Editing a nanobody against a response regulator receiver protein

An exposed phenylalanine stands out on one face of the response regulator receiver protein, forming an oily patch with nearby leucines amid mostly acidic and polar side chains. This face is the target for a nanobody that we follow design by design, comparing each with the running best. All structures and binding effects here are computed, and none is measured in a laboratory.

Target sequence: MALILIVDDSQFQRTTISSILKKSGHEVIPAKGGVEGIELAIEKKPDLIILDLLMPEFDGFEVLKELKRKSVDIPVLIASADIQDTSHDLCMELGAADFINKPINHDKLTTAINRILGSRD

Starting nanobody: QVQLQESGGGLVQAGGSLRLSCAASGNLSSNSVSGWYRQAPGKEREFVAGIRRTITAYADSVKGRFTISRDNAKNTVYLQMNSLKPEDTAVYYCAAYDYDVGQYYWGQGTQVTVSS

Co-folded model of the target and the binder:
């Protein structure tokens, strides 16, 4: 069981991802945007952040940079509708732990989480 | 239709500097991500630097020596390369993904040769 922060401006995505994670025995904290996501990451210290890449105003690239600047050592799983080489490479250089394509399903999400949290053993 | 054209490559002595330009021949949106890649003979293409708005990141091998920047008014991305080393010798490619259009663009490359 892990405490997982979901940062996504879509209520549908937050609800969908939360349902999958709760059925897998995880606790979930939702955030509606990047600023709230950073605040909750610092306050609640989750075991994993699932971060939407494209959000209005303060997007996933900016969240990654700010978490690194603040020395927040929480693995970040990036979720995006389009994984292109340049976006992927920039996110990984900014410190992302992994990258998955939307739409998110149970198998994709479970596999990615287990890889990230298992590697922390 | 956007096309990317690199320029500014050439032959330079070790320790020297070059500035690469990547001009877009269309309306590349500010809602895009751009990057520079390089491929040396017999090696895999590798990421050099990327930029999204004001967010930048660099491969470890170039940190502190290379600077990526973007001029949205000119639809141009730059790579300032300082303190060049022979291992920086490669064909340098620019790439961009435009999130507003959903299109990925790739330049034809420019040769950089660093002699010792």

Numbering is sequential along each chain, with no antibody scheme, and edits always refer to the binder. In the starting model, the binder's CDR2 loop forms salt bridges from Arg52 and Arg53 to target Asp59. Its CDR3 loop spreads Tyr97, Tyr99 and Tyr104 between the target's phenylalanine, Phe61, and the region around target Thr86. Framework residues Tyr37 and Phe47 rest against target Asp89.

The first design changes Gly50 to Glu, Arg52 to Lys and Arg53 to Ala, and is predicted to bind much worse. No reliable pose emerges, so only the old contacts offer clues. Alanine cannot keep a salt bridge to target Asp59, and glutamate brings charge near the oily target Leu90. Either could contribute.

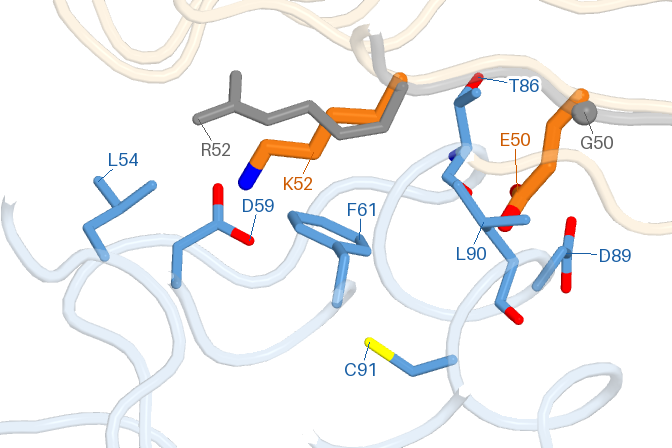
Arg52 to Lys and Gly50 to Glu, laid onto the earlier pose, with old side chains gray, new ones orange and target residues, including Asp59, Phe61 and Leu90, blue. Dashes in these pictures mark polar contacts in a single prediction; only those that persist from model to model count as bonds in the text.

Changing Tyr97 to Phe, Tyr99 to Glu and Tyr104 to Ile leaves predicted binding about the same. The tyrosines' hydrogen bonds to target Asp82, Ser87 and Thr86 disappear. Binder Val33 may compensate, gaining contact with target Phe61 and Leu90 and a backbone hydrogen bond to target Thr86. The start remains the running best.

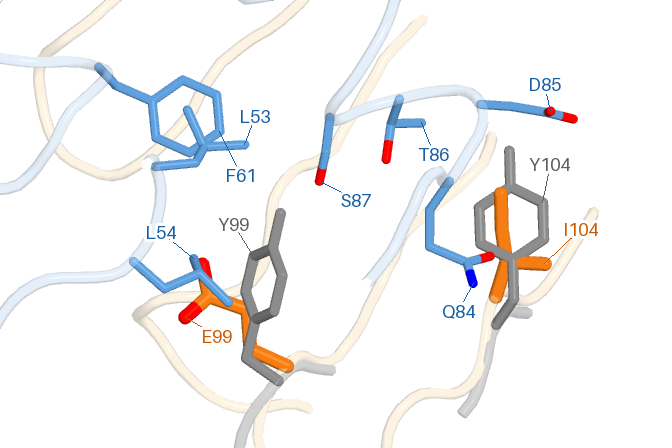
Tyr99 to Glu and Tyr104 to Ile, with target Leu54, Phe61, Asp85 and Thr86.

With Gly35 to Leu, Ile55 to Thr and Tyr58 to Phe, the predicted effect is strongly negative. The binder cannot be placed with confidence. Its Ile55 normally lies against target Glu62, Lys65 and Leu94, where polar threonine may fit poorly, though added bulk at binder position 35 is also suspect.

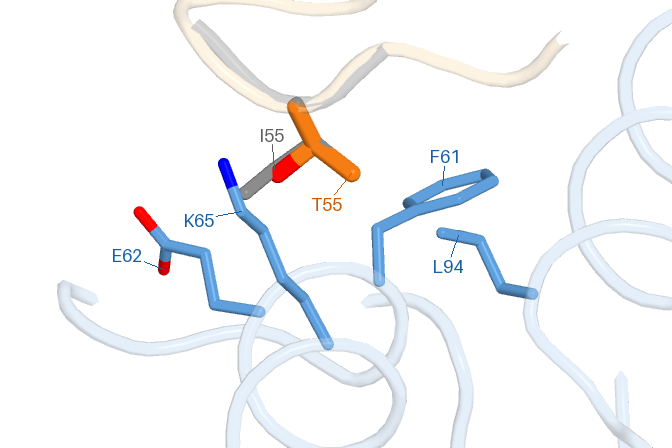
Ile55 to Thr, overlaid on the earlier pose beside target Glu62, Lys65 and Leu94.

A design combining Ile55 to Phe, Ala57 to Val and Tyr104 to Ala is expected to be a much weaker binder. Its pose is uncertain. The larger CDR2 side chains may crowd target Leu94, while alanine lacks the ring and hydroxyl that meet target Gln84 and Thr86.

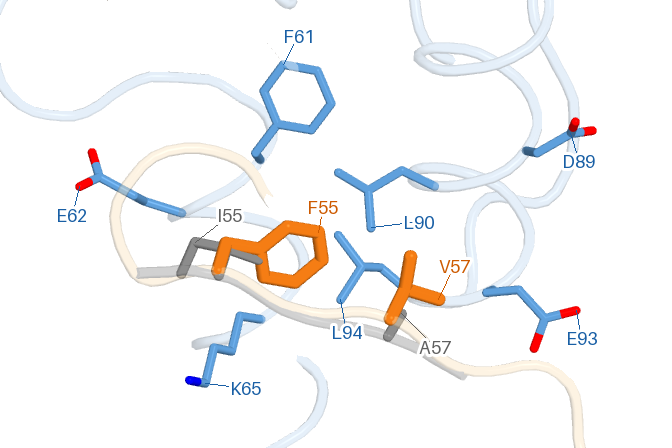
Ile55 to Phe and Ala57 to Val, set on the earlier pose near target Glu93 and Leu94.

Tyr104 to His, alone, is predicted to bind better. The smaller polar ring keeps the contact with target Gln84 and the hydrogen bond to target Thr86, but loses the packing against that threonine. These contacts do not explain the gain. This design becomes the running best.

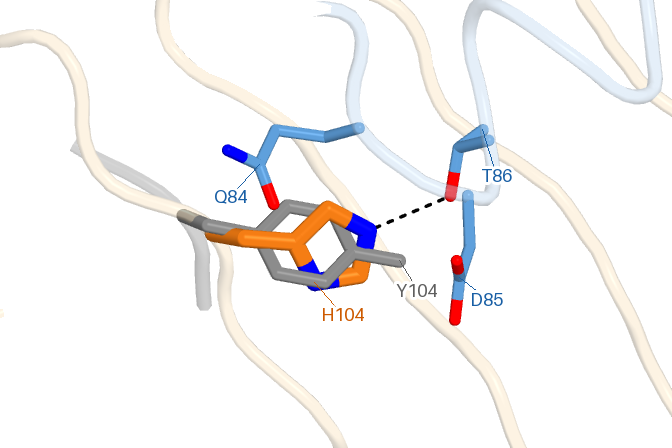
Tyr104 to His, with target Gln84, Asp85 and Thr86.

Next come Tyr58 to Gly, Tyr97 to Leu and His104 to Tyr, and the predicted effect is positive. Binder Gly58 and Leu97 only graze the target, but the restored tyrosine lies against target Asp85 and Thr86, hydrogen bonding to the threonine's backbone and side chain. Binder Tyr37 also gains a bond to that threonine. Removing the other rings may let these tyrosines settle more closely. All three edits carry forward.

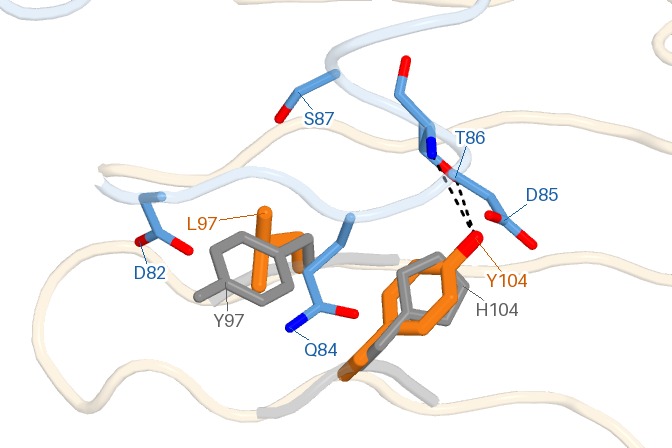
His104 to Tyr and Tyr97 to Leu, with target Asp82, Asp85 and Thr86.

Ser34 to Asn, Leu97 to Val and Tyr99 to His together give an expected weaker binder. Valine reaches target Gln84, and histidine keeps the hydrogen bond to target Ser87. However, histidine gives up target Phe61, which binder Val33 now touches, and binder Tyr37 loses its new bond to target Thr86. These losses may outweigh the gains.

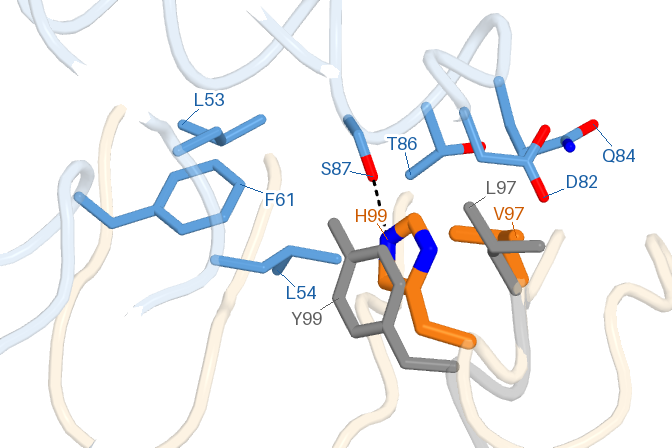
Tyr99 to His and Leu97 to Val, with target Leu54, Phe61, Gln84 and Ser87.

The design with Ile55 to Val, Ala59 to Val and Ala95 to Thr is predicted to bind better. Binder Val55 keeps isoleucine's partners, Val59 reaches target Glu93, and Leu97 settles against target Asp82. The new threonine hydrogen bonds to target Thr86, while binder Tyr37 loses its bond to that side chain. Modest growth into gaps may be what helps, though no edit is isolated. This becomes the running best.

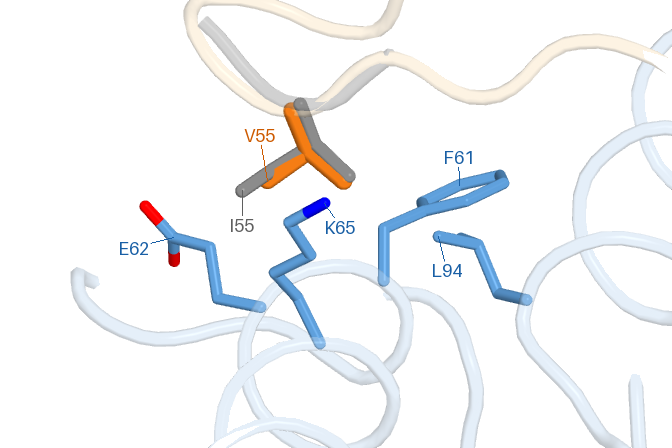
Ile55 to Val, with target Phe61, Glu62, Lys65 and Leu94.

For Val33 to Gln, the predicted effect is strongly negative. Valine sits against target Thr86, and a longer, polar side chain may not fit that space. Without a dependable new pose, this remains an inference.

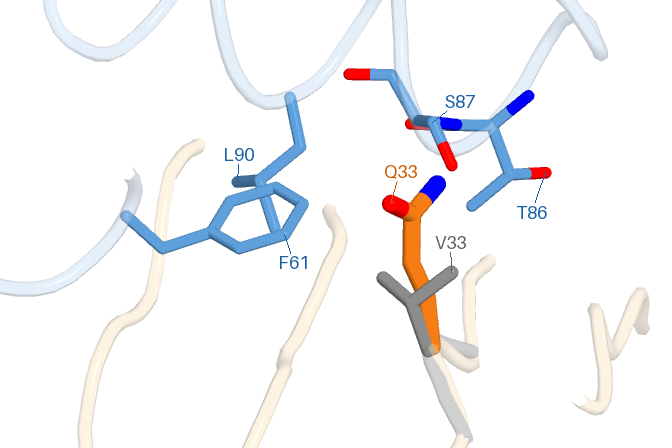
Val33 to Gln, laid onto the earlier pose near target Phe61, Thr86 and Leu90.

Ile51 to Glu is predicted to bind much worse, and yields no trustworthy pose. Isoleucine hardly reaches target Leu90, so lost contact explains little. It may instead support the binder's CDR2 loop, a job that suits a charged residue poorly.

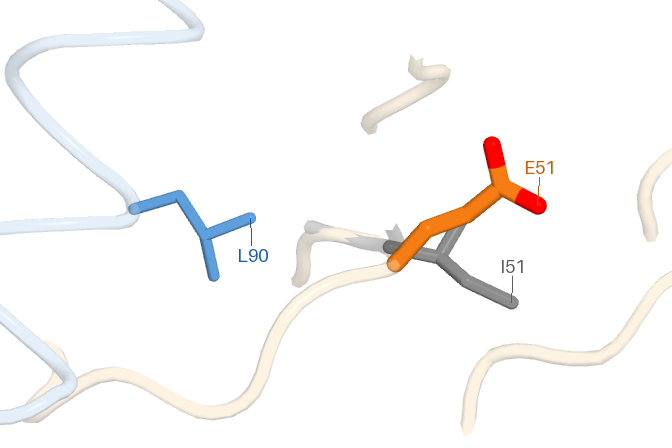
Ile51 to Glu, overlaid on the earlier pose beside target Leu90.

Changing Gly35 to Leu, Tyr99 to Arg and Tyr104 to Arg is expected to give a far weaker binder. Binder position 99 loses target Phe61, Asp82 and Ser87, and binder Tyr37 loses its hydrogen bonds to the target backbone. Neither new arginine forms a salt bridge despite the acidic surface, and one gained between binder Arg53 and target Glu62 does not rescue the design.

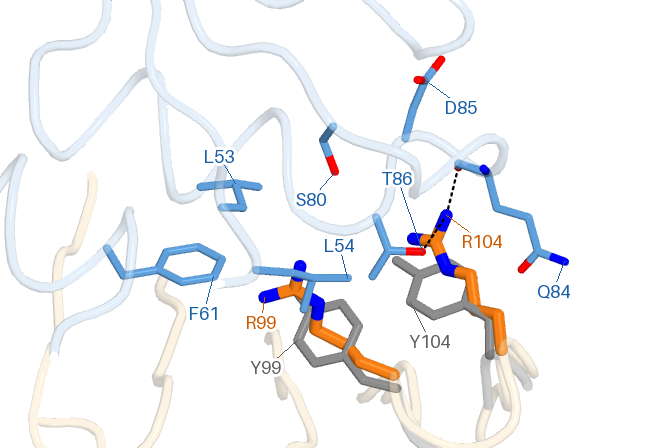
Tyr99 to Arg and Tyr104 to Arg, with target Leu54, Phe61 and Thr86.

Arg52 to Lys, Arg53 to Glu and Thr95 to Ile have a large negative predicted effect. The pose is unresolved, but glutamate would face target Asp59 with a like charge, and isoleucine has no hydroxyl to offer target Thr86.

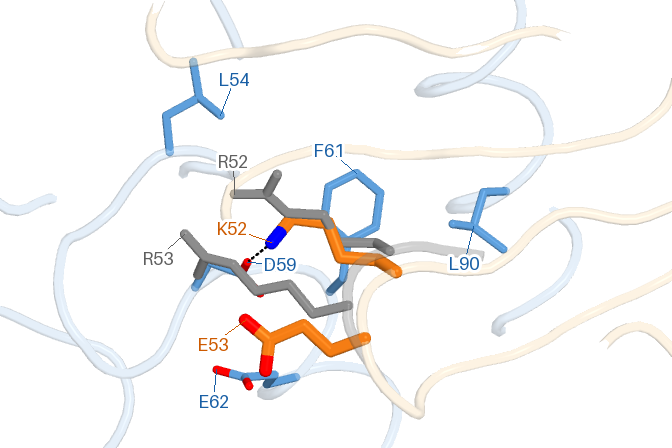
Arg52 to Lys and Arg53 to Glu, with target Asp59, Phe61 and Glu62.

With Leu97 to Arg, Tyr99 to Val and Tyr104 to His, the nanobody is predicted to bind much worse. Arginine gains a salt bridge to target Asp82, but valine retains only target Leu54, and histidine lacks the bond to the backbone of target Thr86. The new charge pair apparently cannot repay those losses.

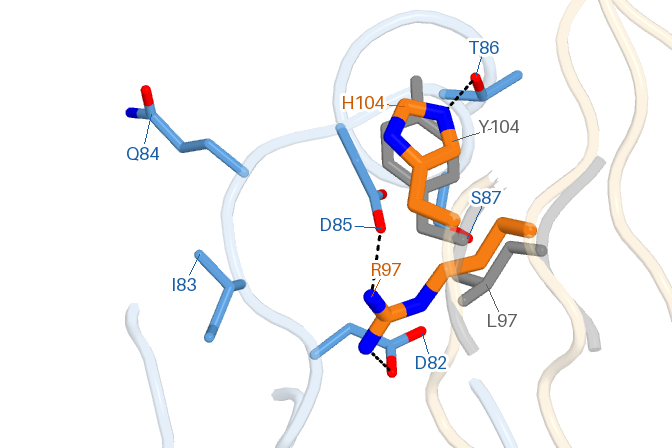
Tyr104 to His and Leu97 to Arg, with target Asp82, Asp85 and Thr86.

Ala57 to Thr is expected to make a much weaker binder. Threonine touches target Glu93 and Leu94 just as alanine does, and elsewhere binder Leu97 slips off target Asp82. The contacts hardly explain so large an effect, although the spot may be too tight for a branched side chain.

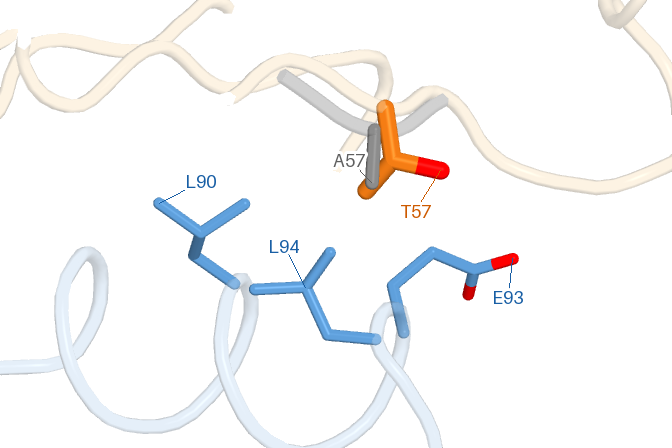
Ala57 to Thr, with target Leu90, Glu93 and Leu94.

The predicted effect of Gly50 to Ser is strongly negative, with no convincing pose. Glycine only brushes target Leu90, yet both serine and the earlier design containing glutamate fare badly. Having no side chain here may allow the surfaces to meet.

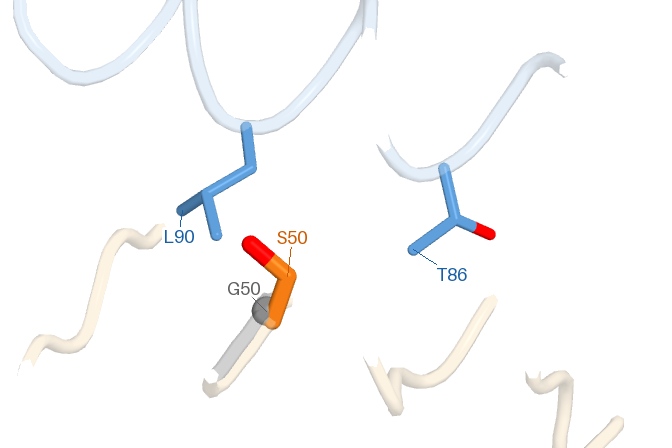
Gly50 to Ser, set on the earlier pose near target Thr86 and Leu90.

Ile51 to Tyr is predicted to bind far worse and leaves the placement uncertain. Since a neutral ring fares poorly as well as glutamate, charge cannot be the whole story. The binder's own fold may need isoleucine's shape.

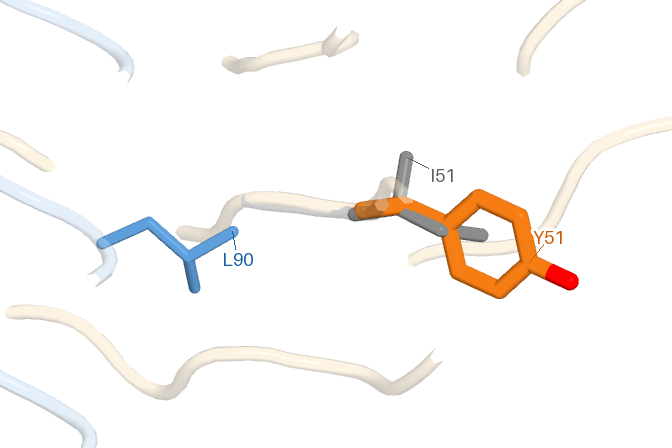
Ile51 to Tyr, laid onto the earlier pose beside target Leu90.

Gly35 to Leu, now alone, gives an expected much weaker binder. Leucine gains contact with target Thr86, but binder Val33 loses that residue, Tyr37 loses its bond to that residue's backbone, and binder Phe47 leaves target Leu90. The added bulk seems to act as a wedge, which could also account for both earlier designs containing it.

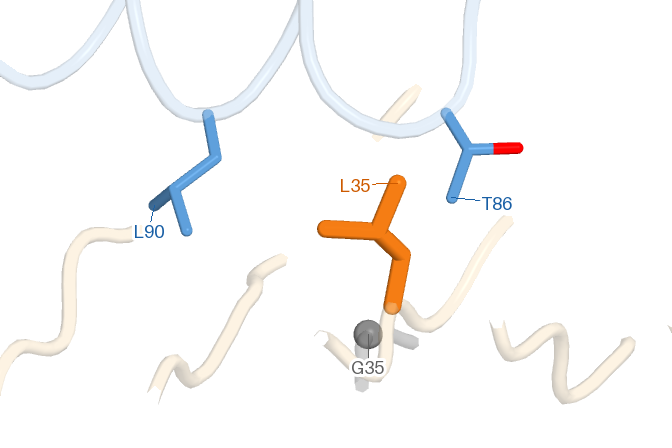
Gly35 to Leu, with target Thr86 and Leu90.

Tyr99 to Phe has a roughly neutral predicted effect and is not kept. The ring still meets target Leu54 and Phe61, while the contact with target Asp82 and the hydrogen bond to target Ser87 vanish. Binder Val33 now touches that serine. The ring probably matters more than its hydroxyl.

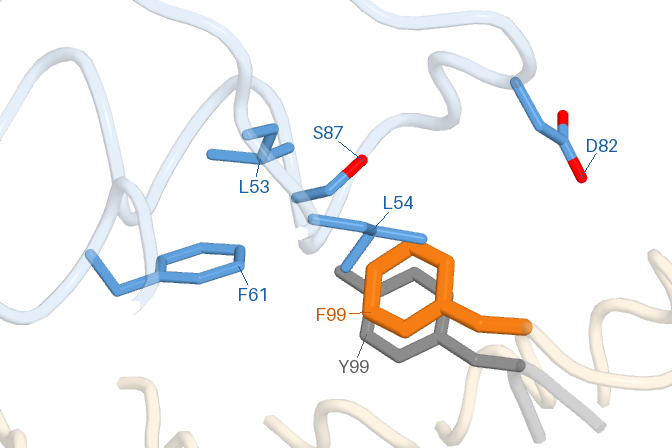
Tyr99 to Phe, with target Leu54, Phe61, Asp82 and Ser87.

The best design overall carries Ile55 to Val, Tyr58 to Gly, Ala59 to Val, Ala95 to Thr and Tyr97 to Leu. It has a confidently modelled interface and is predicted to bind much better than the start.

Final nanobody: QVQLQESGGGLVQAGGSLRLSCAASGNLSSNSVSGWYRQAPGKEREFVAGIRRTVTAGVDSVKGRFTISRDNAKNTVYLQMNSLKPEDTAVYYCTALDYDVGQYYWGQGTQVTVSS

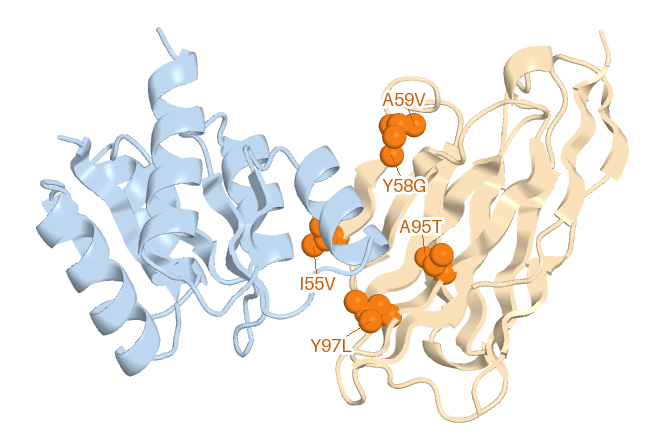
The whole final complex, with the target pale blue, the binder pale orange and side chains that differ from the start as orange spheres.

The predictions favor a binder with an aromatic ring at position 99 against target Leu54 and Phe61, and arginines at 52 and 53 facing target Asp59, although those arginines are only edited in combination. Around target Thr86, they favor hydrogen bonds from binder Tyr37, Thr95 and Tyr104, with compact Val33 alongside and Leu97 against target Asp82 and Gln84. Along target Glu93 and Leu94, they favor small nonpolar side chains at binder positions 55, 57 and 59, beside framework Phe47.

They also favor keeping binder Gly35, Gly50 and Ile51, however little these touch the target. The changes to avoid are added bulk at binder positions 33, 35, 50 and 57, negative charge facing target Asp59, and trading the CDR3 rings for arginines merely because the target is acidic.